# Nanobody contacts along a helix and strand of the FAD synthase middle domain

This site on a bacterial FAD synthase middle domain-containing protein poses a mixed chemical problem. Nonpolar side chains from a helix and a strand lie among acidic and basic ones, so a binder has to cover a hydrophobic patch without burying the neighboring charges unpaired.

Target sequence: MYIFPGVPEIFRQKFDAIKERFREQPYHLRSVFVRIGEGTLADFLNDLLKNYPLLLLGSYPEFSNPDYKVKVTLESKDGGYLERALTELVARLPRDAVVRIE

Starting nanobody: QVQLVESGGGSVQAGGSLRLSCAASGSTLAIRTMGWFRQAPGKEREGVAALRWDSGTTYYANSVKGRFTVSLDNAKNTVYLQMNSLKPEDTALYYCAAALYYPDDYLDPKEYEYWGQGTQVTVSA

Folding the sequences together gives this model.
Amino acid sequence: MYIFPGVPEIFRQKFDAIKERFREQPYHLRSVFVRIGEGTLADFLNDLLKNYPLLLLGSYPEFSNPDYKVKVTLESKDGGYLERALTELVARLPRDAVVRIE
Amino acid sequence: QVQLVESGGGSVQAGGSLRLSCAASGSTLAIRTMGWFRQAPGKEREGVAALRWDSGTTYYANSVKGRFTVSLDNAKNTVYLQMNSLKPEDTALYYCAAALYYPDDYLDPKEYEYWGQGTQVTVSA
Repeated sequence: MYIFPGVPEIFRQKFDAIKERFREQPYHLRSVFVRIGEGTLADFLNDLLKNYPLLLLGSYPEFSNPDYKVKVTLESKDGGYLERALTELVARLPRDAVVRIE
Repeated sequence: QVQLVESGGGSVQAGGSLRLSCAASGSTLAIRTMGWFRQAPGKEREGVAALRWDSGTTYYANSVKGRFTVSLDNAKNTVYLQMNSLKPEDTALYYCAAALYYPDDYLDPKEYEYWGQGTQVTVSA
């Protein structure tokens, strides 16, 4: 399951409710800032989710920042699962596609 | 996940040399940058040397330029820190770290996602 930016408010509220149900375990969050566009990213993100079906993904295009084109968010209640997914994503992306990780 | 294991620390007299090793394992295809950091008791962790994984380009703190050399063995996924002309002020716990991108400041510890446990270097007068 993953979340794209621009999803209508009702769908975002539904995802927020799912996060609240898991409140007793802290969510881990990593943000990956990339210089490639959403079209190029889509197959990478879809393939990642096949291997990590419990991962929460978001994709937030940036139109005014010269340093990156898309912010990708990865969230999970399981920090080790999140870190494995993060390193798999980075390893599959072009070597200089990632600008920054937070 | 990336795992990093340092080795090669020890005690030497001032003017001596040591070579630190950092073996990387796990998701090593995600590594873009490797760095060496150090922390003396009561001080903040500071960048010592770093290396780009793709080109081998190196970066050094001013305090170690000309004395320390960082290098990479791609076949072994291992980074080395050759430390020559050691001084008592080089005494610290030395850490290897890996970043998943090419940062603007290669010596900033906040840019690095994965860290080893550290290896002690002690330089006596």

All structures and outcomes here are computed rather than measured, and real binding may differ. Residues are numbered sequentially along each chain, not by an antibody scheme, and substitutions always refer to the binder.

Initially, binder Gln1, Ser27, Ala30 and Tyr114 lie against the target helix, and Leu100 spans helix and strand. Binder Tyr101 covers the strand, while Arg32 and Tyr102 meet the connecting loop. Each step modifies the baseline, meaning the best design so far.

## The helix face and neighboring strand

Step 1, S27H+Y101F, is predicted to reduce affinity. Binder His27 keeps serine's hydrogen bond and packing with target Thr87 and adds contact with Arg84. Binder Phe101 covers target Val98 through Ile101, as tyrosine does. These largely preserved contacts do not explain the decline, and the baseline stands.

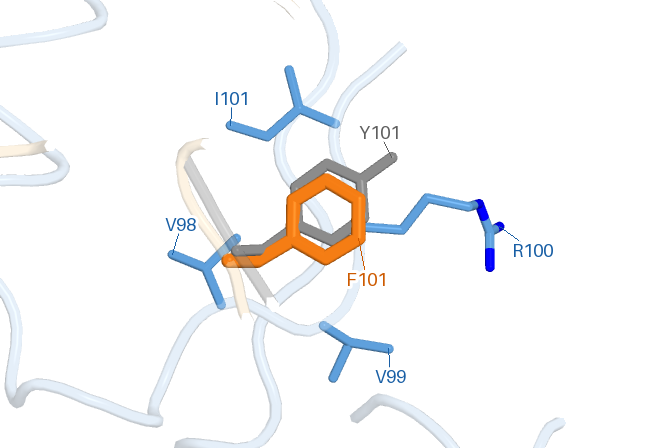
Y101F beside target Val98 through Ile101, with the old side chain gray, the new one orange and target residues blue. Throughout, dashed lines are the polar contacts of just the one model drawn; the text counts only contacts that most of the models share.

In step 2, predicted binding with S27K worsens sharply. A small side chain hydrogen-bonded to target Thr87 becomes a long, positively charged one. The complex has no reliable geometry, so the lysine's contacts are unknown.

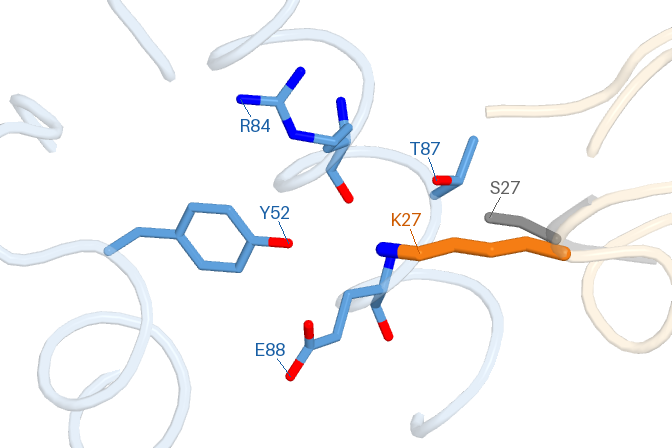
S27K overlaid on the baseline pose, near target Arg84, Thr87 and Glu88.

In the A30M+Y102K+E113Y variant of step 3, modelled binding is far weaker than in the baseline. Binder Ala30 originally fits against target Thr87, Val90 and Ala91, binder Tyr102 meets target Asp96, and binder Glu113 grazes target Arg30 and Ile101. Methionine may crowd the helix, but the variant cannot be placed with confidence and no substitution is isolated.

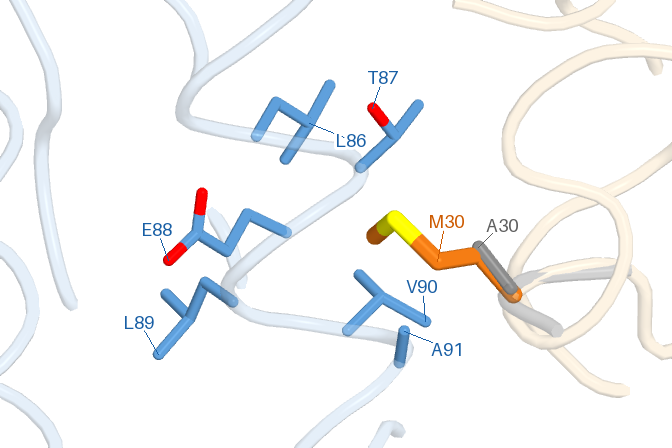
A30M overlaid on the baseline pose, against target Leu86 through Ala91.

## The target's Arg95 loop and nonpolar patch

The L29A+W53D variant of step 4 is expected to gain affinity. Binder Trp53 only brushes target Arg95, whereas Asp53 forms a salt bridge with it. Binder position 29 stays at the fringe of target Ala91, and binder Gln1 loses a backbone hydrogen bond to target Thr87. The new charge pair is a plausible cause, although neither substitution is tested alone. Both enter the baseline.

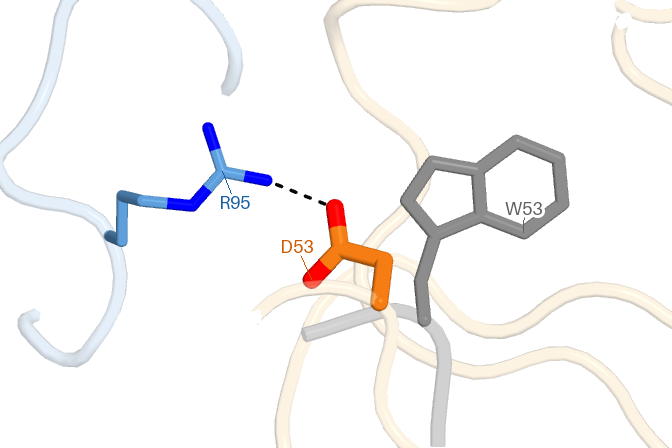
W53D beside target Arg95.

Step 5, I31K+D54E+L100V, is predicted to make the binder hold much less tightly. Binder Ile31 and Asp54 have marginal contact with target Arg95, while binder Leu100 rests on target Val90 and Ile101. Lysine might repel the arginine and valine might fall short of the patch, but there is no dependable structure to distinguish these ideas.

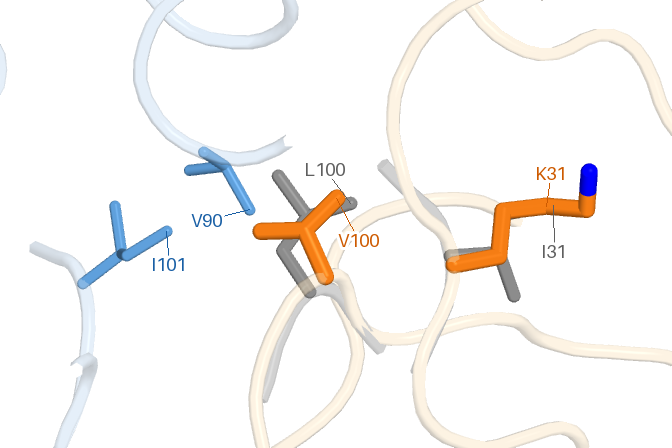
L100V and I31K overlaid on the baseline pose, with target Val90 and Ile101.

Step 6, A29R+Y101R+Y114F, is computed to reduce affinity greatly. In the baseline, binder Ala29 grazes target Ala91, binder Tyr101 covers the strand, and binder Tyr114 leans on target Thr87. The new contacts are unresolved. One possible cost is exchanging an aromatic ring for a positive charge beside target Arg100.

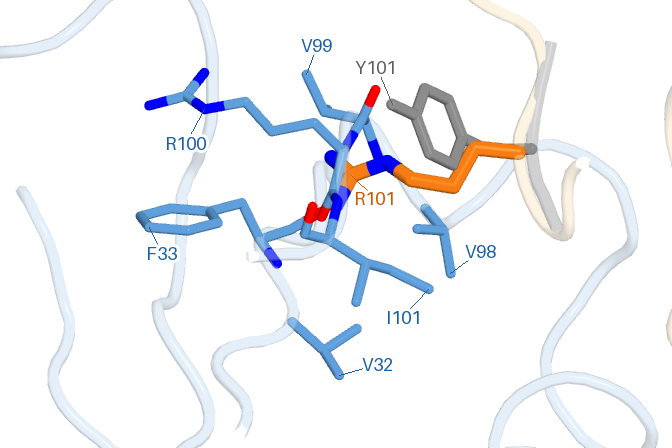
Y101R overlaid on the baseline pose, near target Val32, Phe33 and Val98 through Ile101.

## CDR1 along the helix and loop

In step 7, modelled binding with S27K again worsens sharply. Serine's hydrogen bond and packing with target Thr87 give way to an uncertain arrangement, so the presence of L29A+W53D is not enough to accommodate the lysine.

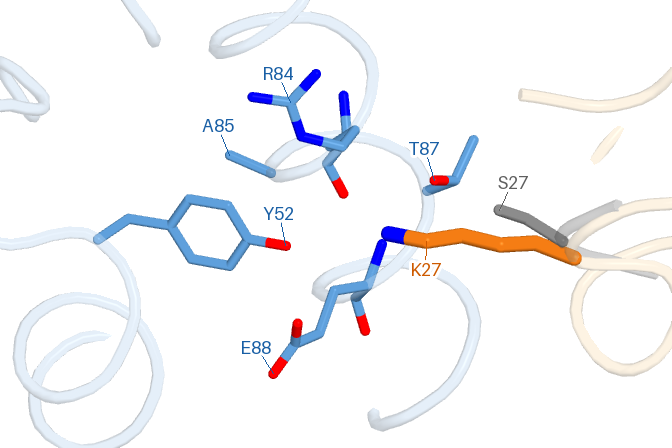
S27K overlaid on the baseline pose, near target Arg84, Ala85, Thr87 and Glu88.

With R32N in step 8, the predicted association is far weaker than the baseline's. Binder Arg32 hydrogen-bonds to the backbone of target Val90 and Arg95 and lies against Arg95 despite their like charges. The variant has no reliable placement. Asparagine is probably too short to reach both backbone sites, whose value appears to outweigh the repulsion.

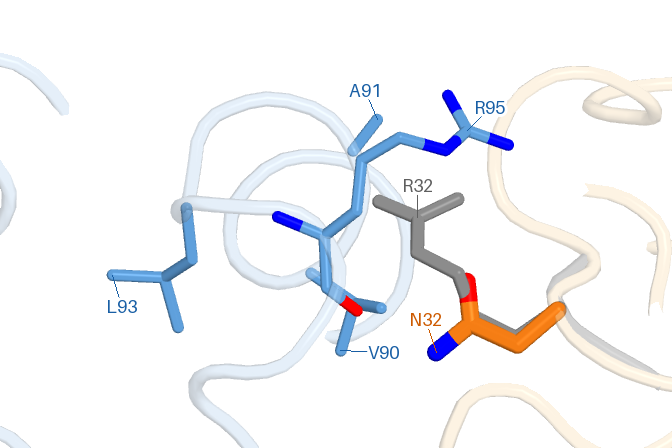
R32N overlaid on the baseline pose, near target Val90, Ala91, Leu93 and Arg95.

The T28I variant of step 9 is expected to gain affinity and becomes the baseline. Neither threonine nor isoleucine makes sustained contact with the target. Elsewhere, binder Tyr114 gains packing against target Glu83, and binder Ser27 loses its hydrogen bond to target Thr87. The contacts offer no clear explanation, though CDR1 may settle differently.

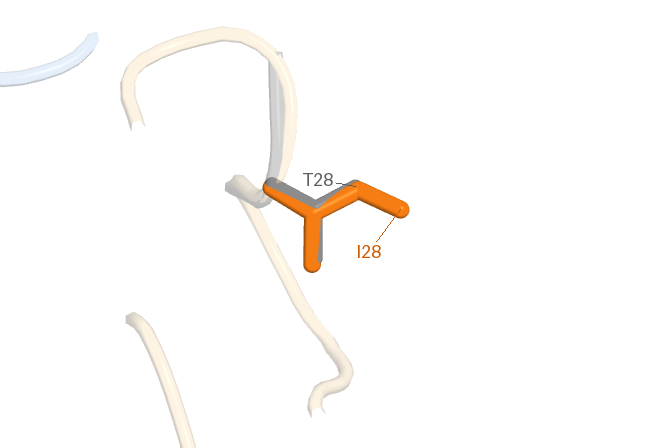
T28I, with no target residue close enough to draw.

Step 10, R32Q+D53S, is predicted to loosen binding greatly. It removes both the arginine that bonds to the target backbone and the aspartate paired with target Arg95, leaving no trustworthy geometry. The result agrees with step 8, but either substitution could contribute.

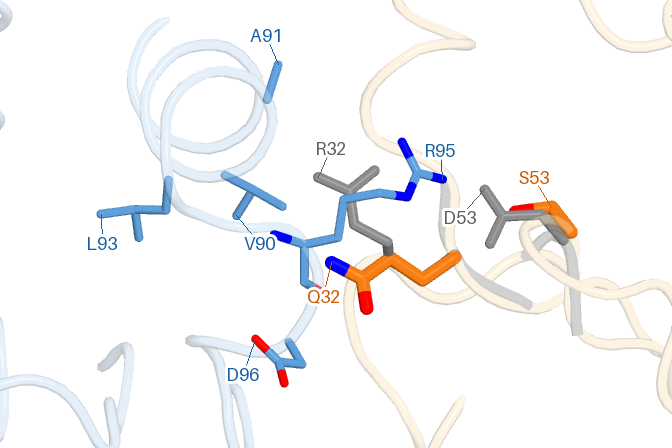
R32Q and D53S overlaid on the baseline pose, near target Val90, Arg95 and Asp96.

Step 11, S27K+S55D, is computed to lower affinity steeply. Binder Ser27 now simply rests against target Thr87, and binder Ser55 has no lasting contact. The variant's contacts cannot be assigned, although the outcome echoes the earlier lysine steps.

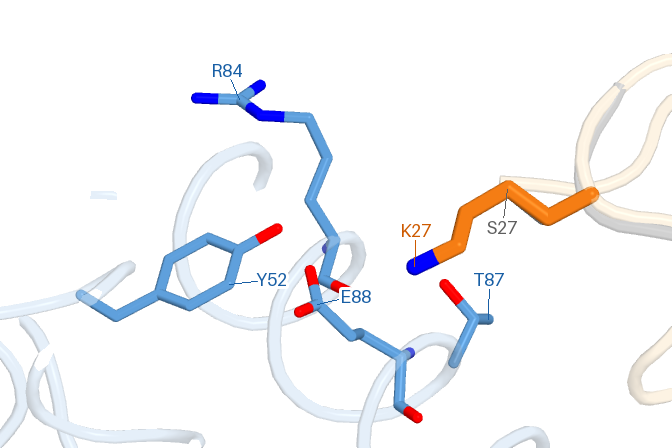
S27K overlaid on the baseline pose, near target Tyr52, Arg84, Thr87 and Glu88.

## The charged rim

In step 12, predicted binding with D53S+E113D+Y114F worsens greatly. Binder Ser53 offers target Arg95 a hydrogen bond in place of the salt bridge. Binder Asp113 preserves the salt bridge that Glu113 by now makes with target Arg30. Binder Phe114, lacking the hydroxyl, stays on target Thr87 but loses both hydrogen bond and packing with Glu83, which binder Gln1 also leaves. The weakened polar contacts plausibly share the cost.

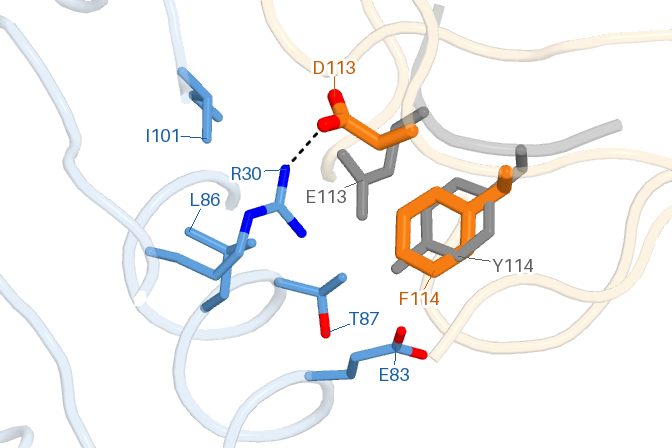
Y114F and E113D among target Arg30, Glu83, Leu86, Thr87 and Ile101.

In the D53W+Y114N variant of step 13, modelled binding is far weaker than in the baseline. Tryptophan trades the salt bridge for a glancing contact with target Arg95. The short binder Asn114 gives up tyrosine's contacts with target Glu83 and Thr87, and binder Ala30 also comes away from Thr87. Losses at both loop and helix probably contribute.

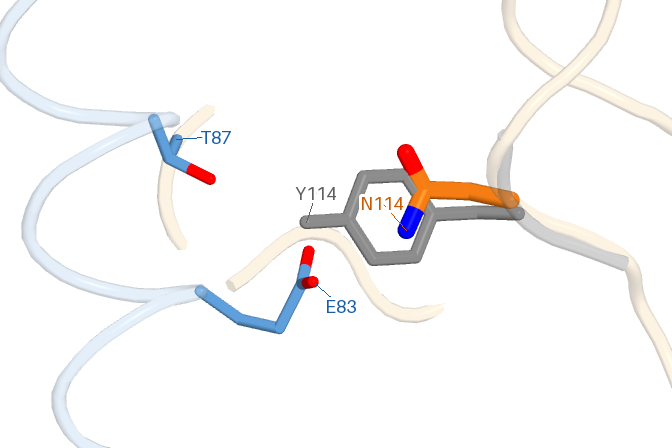
Y114N near target Glu83 and Thr87.

The S27K+Y106P+E113L variant of step 14 is expected to gain affinity, and all three substitutions are carried forward. Where serine meets only target Thr87, binder Lys27 also lies along Glu88 and Ala91 and forms a salt bridge with Glu88. Binder Leu113 exchanges the salt bridge to target Arg30 for nonpolar contact with Ile101. Binder position 106 has no stable contact before or after, and binder Tyr114 loses its packing against target Glu83.

Lysine 27 accompanies large predicted losses in steps 2, 7 and 11, so its effect appears to depend on context. Proline, leucine or both may seat CDR3 in a way that lets the lysine pair up, but none is isolated here.

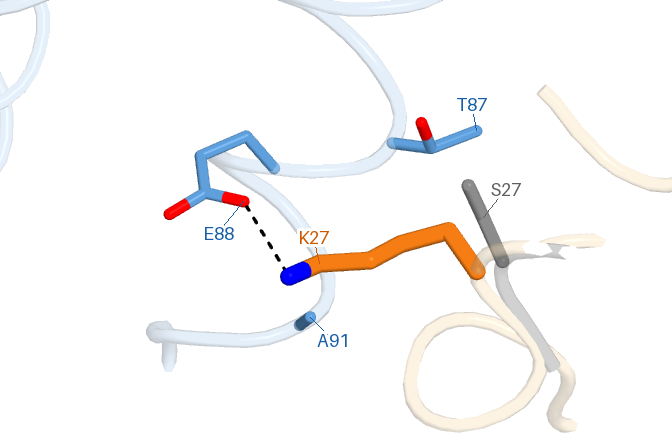
S27K beside target Thr87, Glu88 and Ala91.

## The strand and adjoining loop

Step 15, I31D+L100V+Y101R, is predicted to make the binder hold much less tightly. Binder Ile31 only skims target Arg95, but binder Leu100 contacts target Leu86, Val90 and Ile101, and binder Tyr101 covers the strand. Reduced nonpolar packing is a reasonable inference, although the variant's position is uncertain.

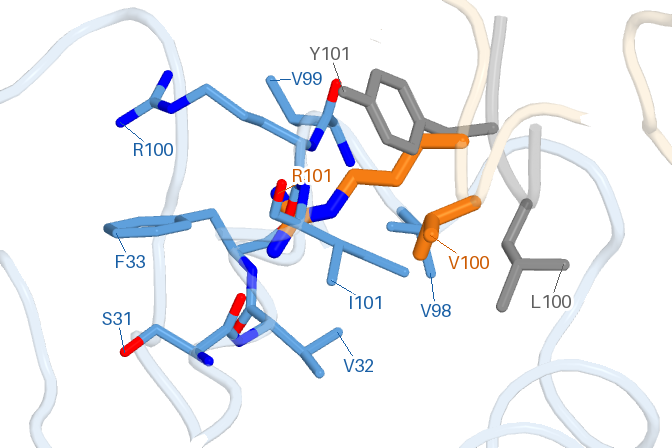
Y101R and L100V overlaid on the baseline pose, near target Ser31 through Phe33 and Val98 through Ile101.

Step 16, I31V+R32N, is computed to reduce affinity greatly. No dependable complex emerges. Valine trims a side chain with little target contact, so losing binder Arg32's hydrogen bonds is the likelier cause, given the effect of R32N alone in step 8.

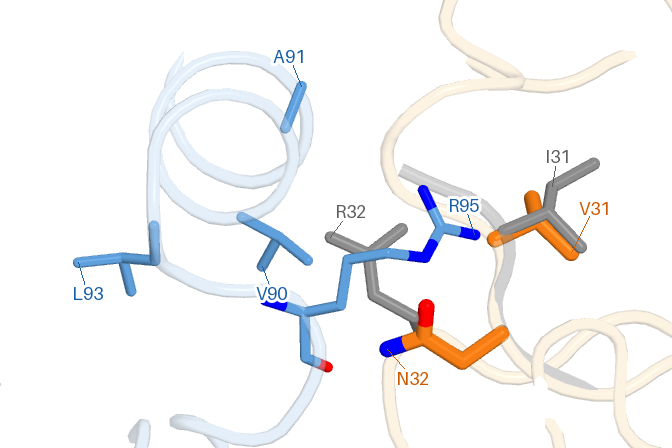
R32N and I31V overlaid on the baseline pose, near target Val90, Ala91, Leu93 and Arg95.

In step 17, predicted binding with L100Y worsens sharply. Leucine fits among target Leu86, Val90 and Ile101, whereas the tyrosine variant cannot be positioned reliably. A rigid ring with a polar tip may be too large for this aliphatic patch.

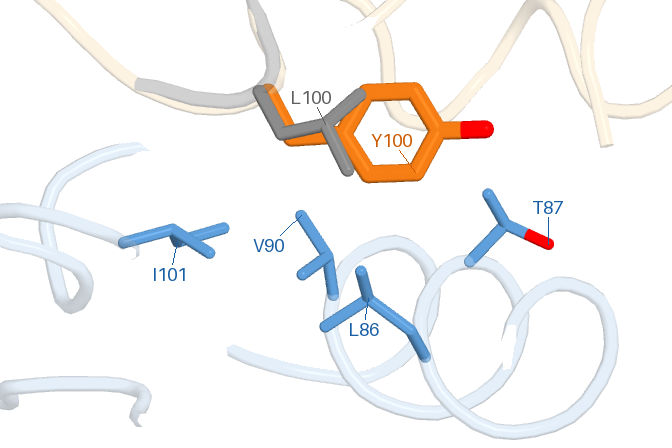
L100Y overlaid on the baseline pose, against target Leu86, Thr87, Val90 and Ile101.

With Y101L in step 18, the modelled association is far weaker than the baseline's. Leucine keeps contact with target Arg100 and Ile101 but misses Val98 and Val99, suggesting that hydrophobicity cannot replace the ring's reach. Binder Lys27 also loses packing with target Glu88, binder Leu113 leaves target Ile101, and binder Tyr114 shifts its hydrogen bond from target Glu83 to Thr87.

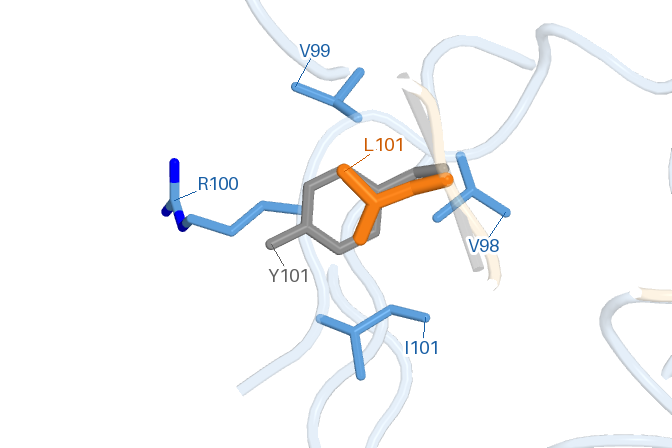
Y101L beside target Val98 through Ile101.

## The interface as a whole

The best design is that of step 14, which carries S27K+T28I+L29A+W53D+Y106P+E113L. It is predicted to bind far better than the starting nanobody, and its interface is modelled with confidence.

Final sequence: QVQLVESGGGSVQAGGSLRLSCAASGKIAAIRTMGWFRQAPGKEREGVAALRDDSGTTYYANSVKGRFTVSLDNAKNTVYLQMNSLKPEDTALYYCAAALYYPDDPLDPKEYLYWGQGTQVTVSA

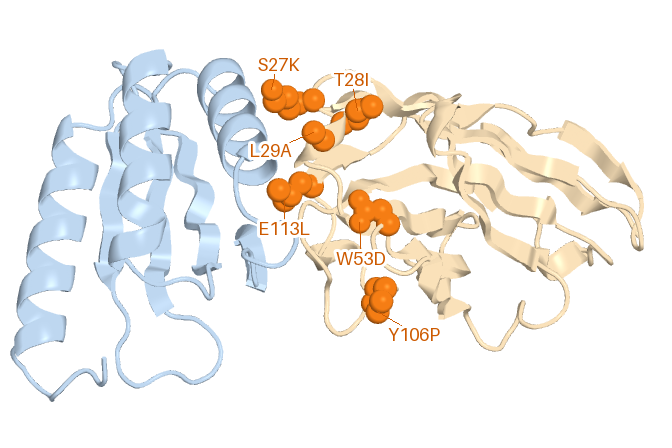
The final complex, with the target pale blue, the binder pale orange and side chains that differ from the start as orange spheres.

Over the target's helix and strand, the predictions favor a binder with small Ala30, aliphatic Leu100 and aromatic Tyr101. At the loop, they favor the long hydrogen-bond donor Arg32 for the target backbone and acidic Asp53 for target Arg95. On the rim, they favor binder Tyr114's hydroxyl toward target Glu83. Binder Lys27 opposite target Glu88 is favored only in the company of binder Pro106 and nonpolar Leu113, while Ile28 seems to help indirectly.

The predictions argue most directly against shortening binder Arg32, enlarging Leu100 to tyrosine, replacing Tyr101 with leucine, or introducing Lys27 alone. The preferences at binder positions 30, 53 and 114 rest on combined substitutions and are less certain.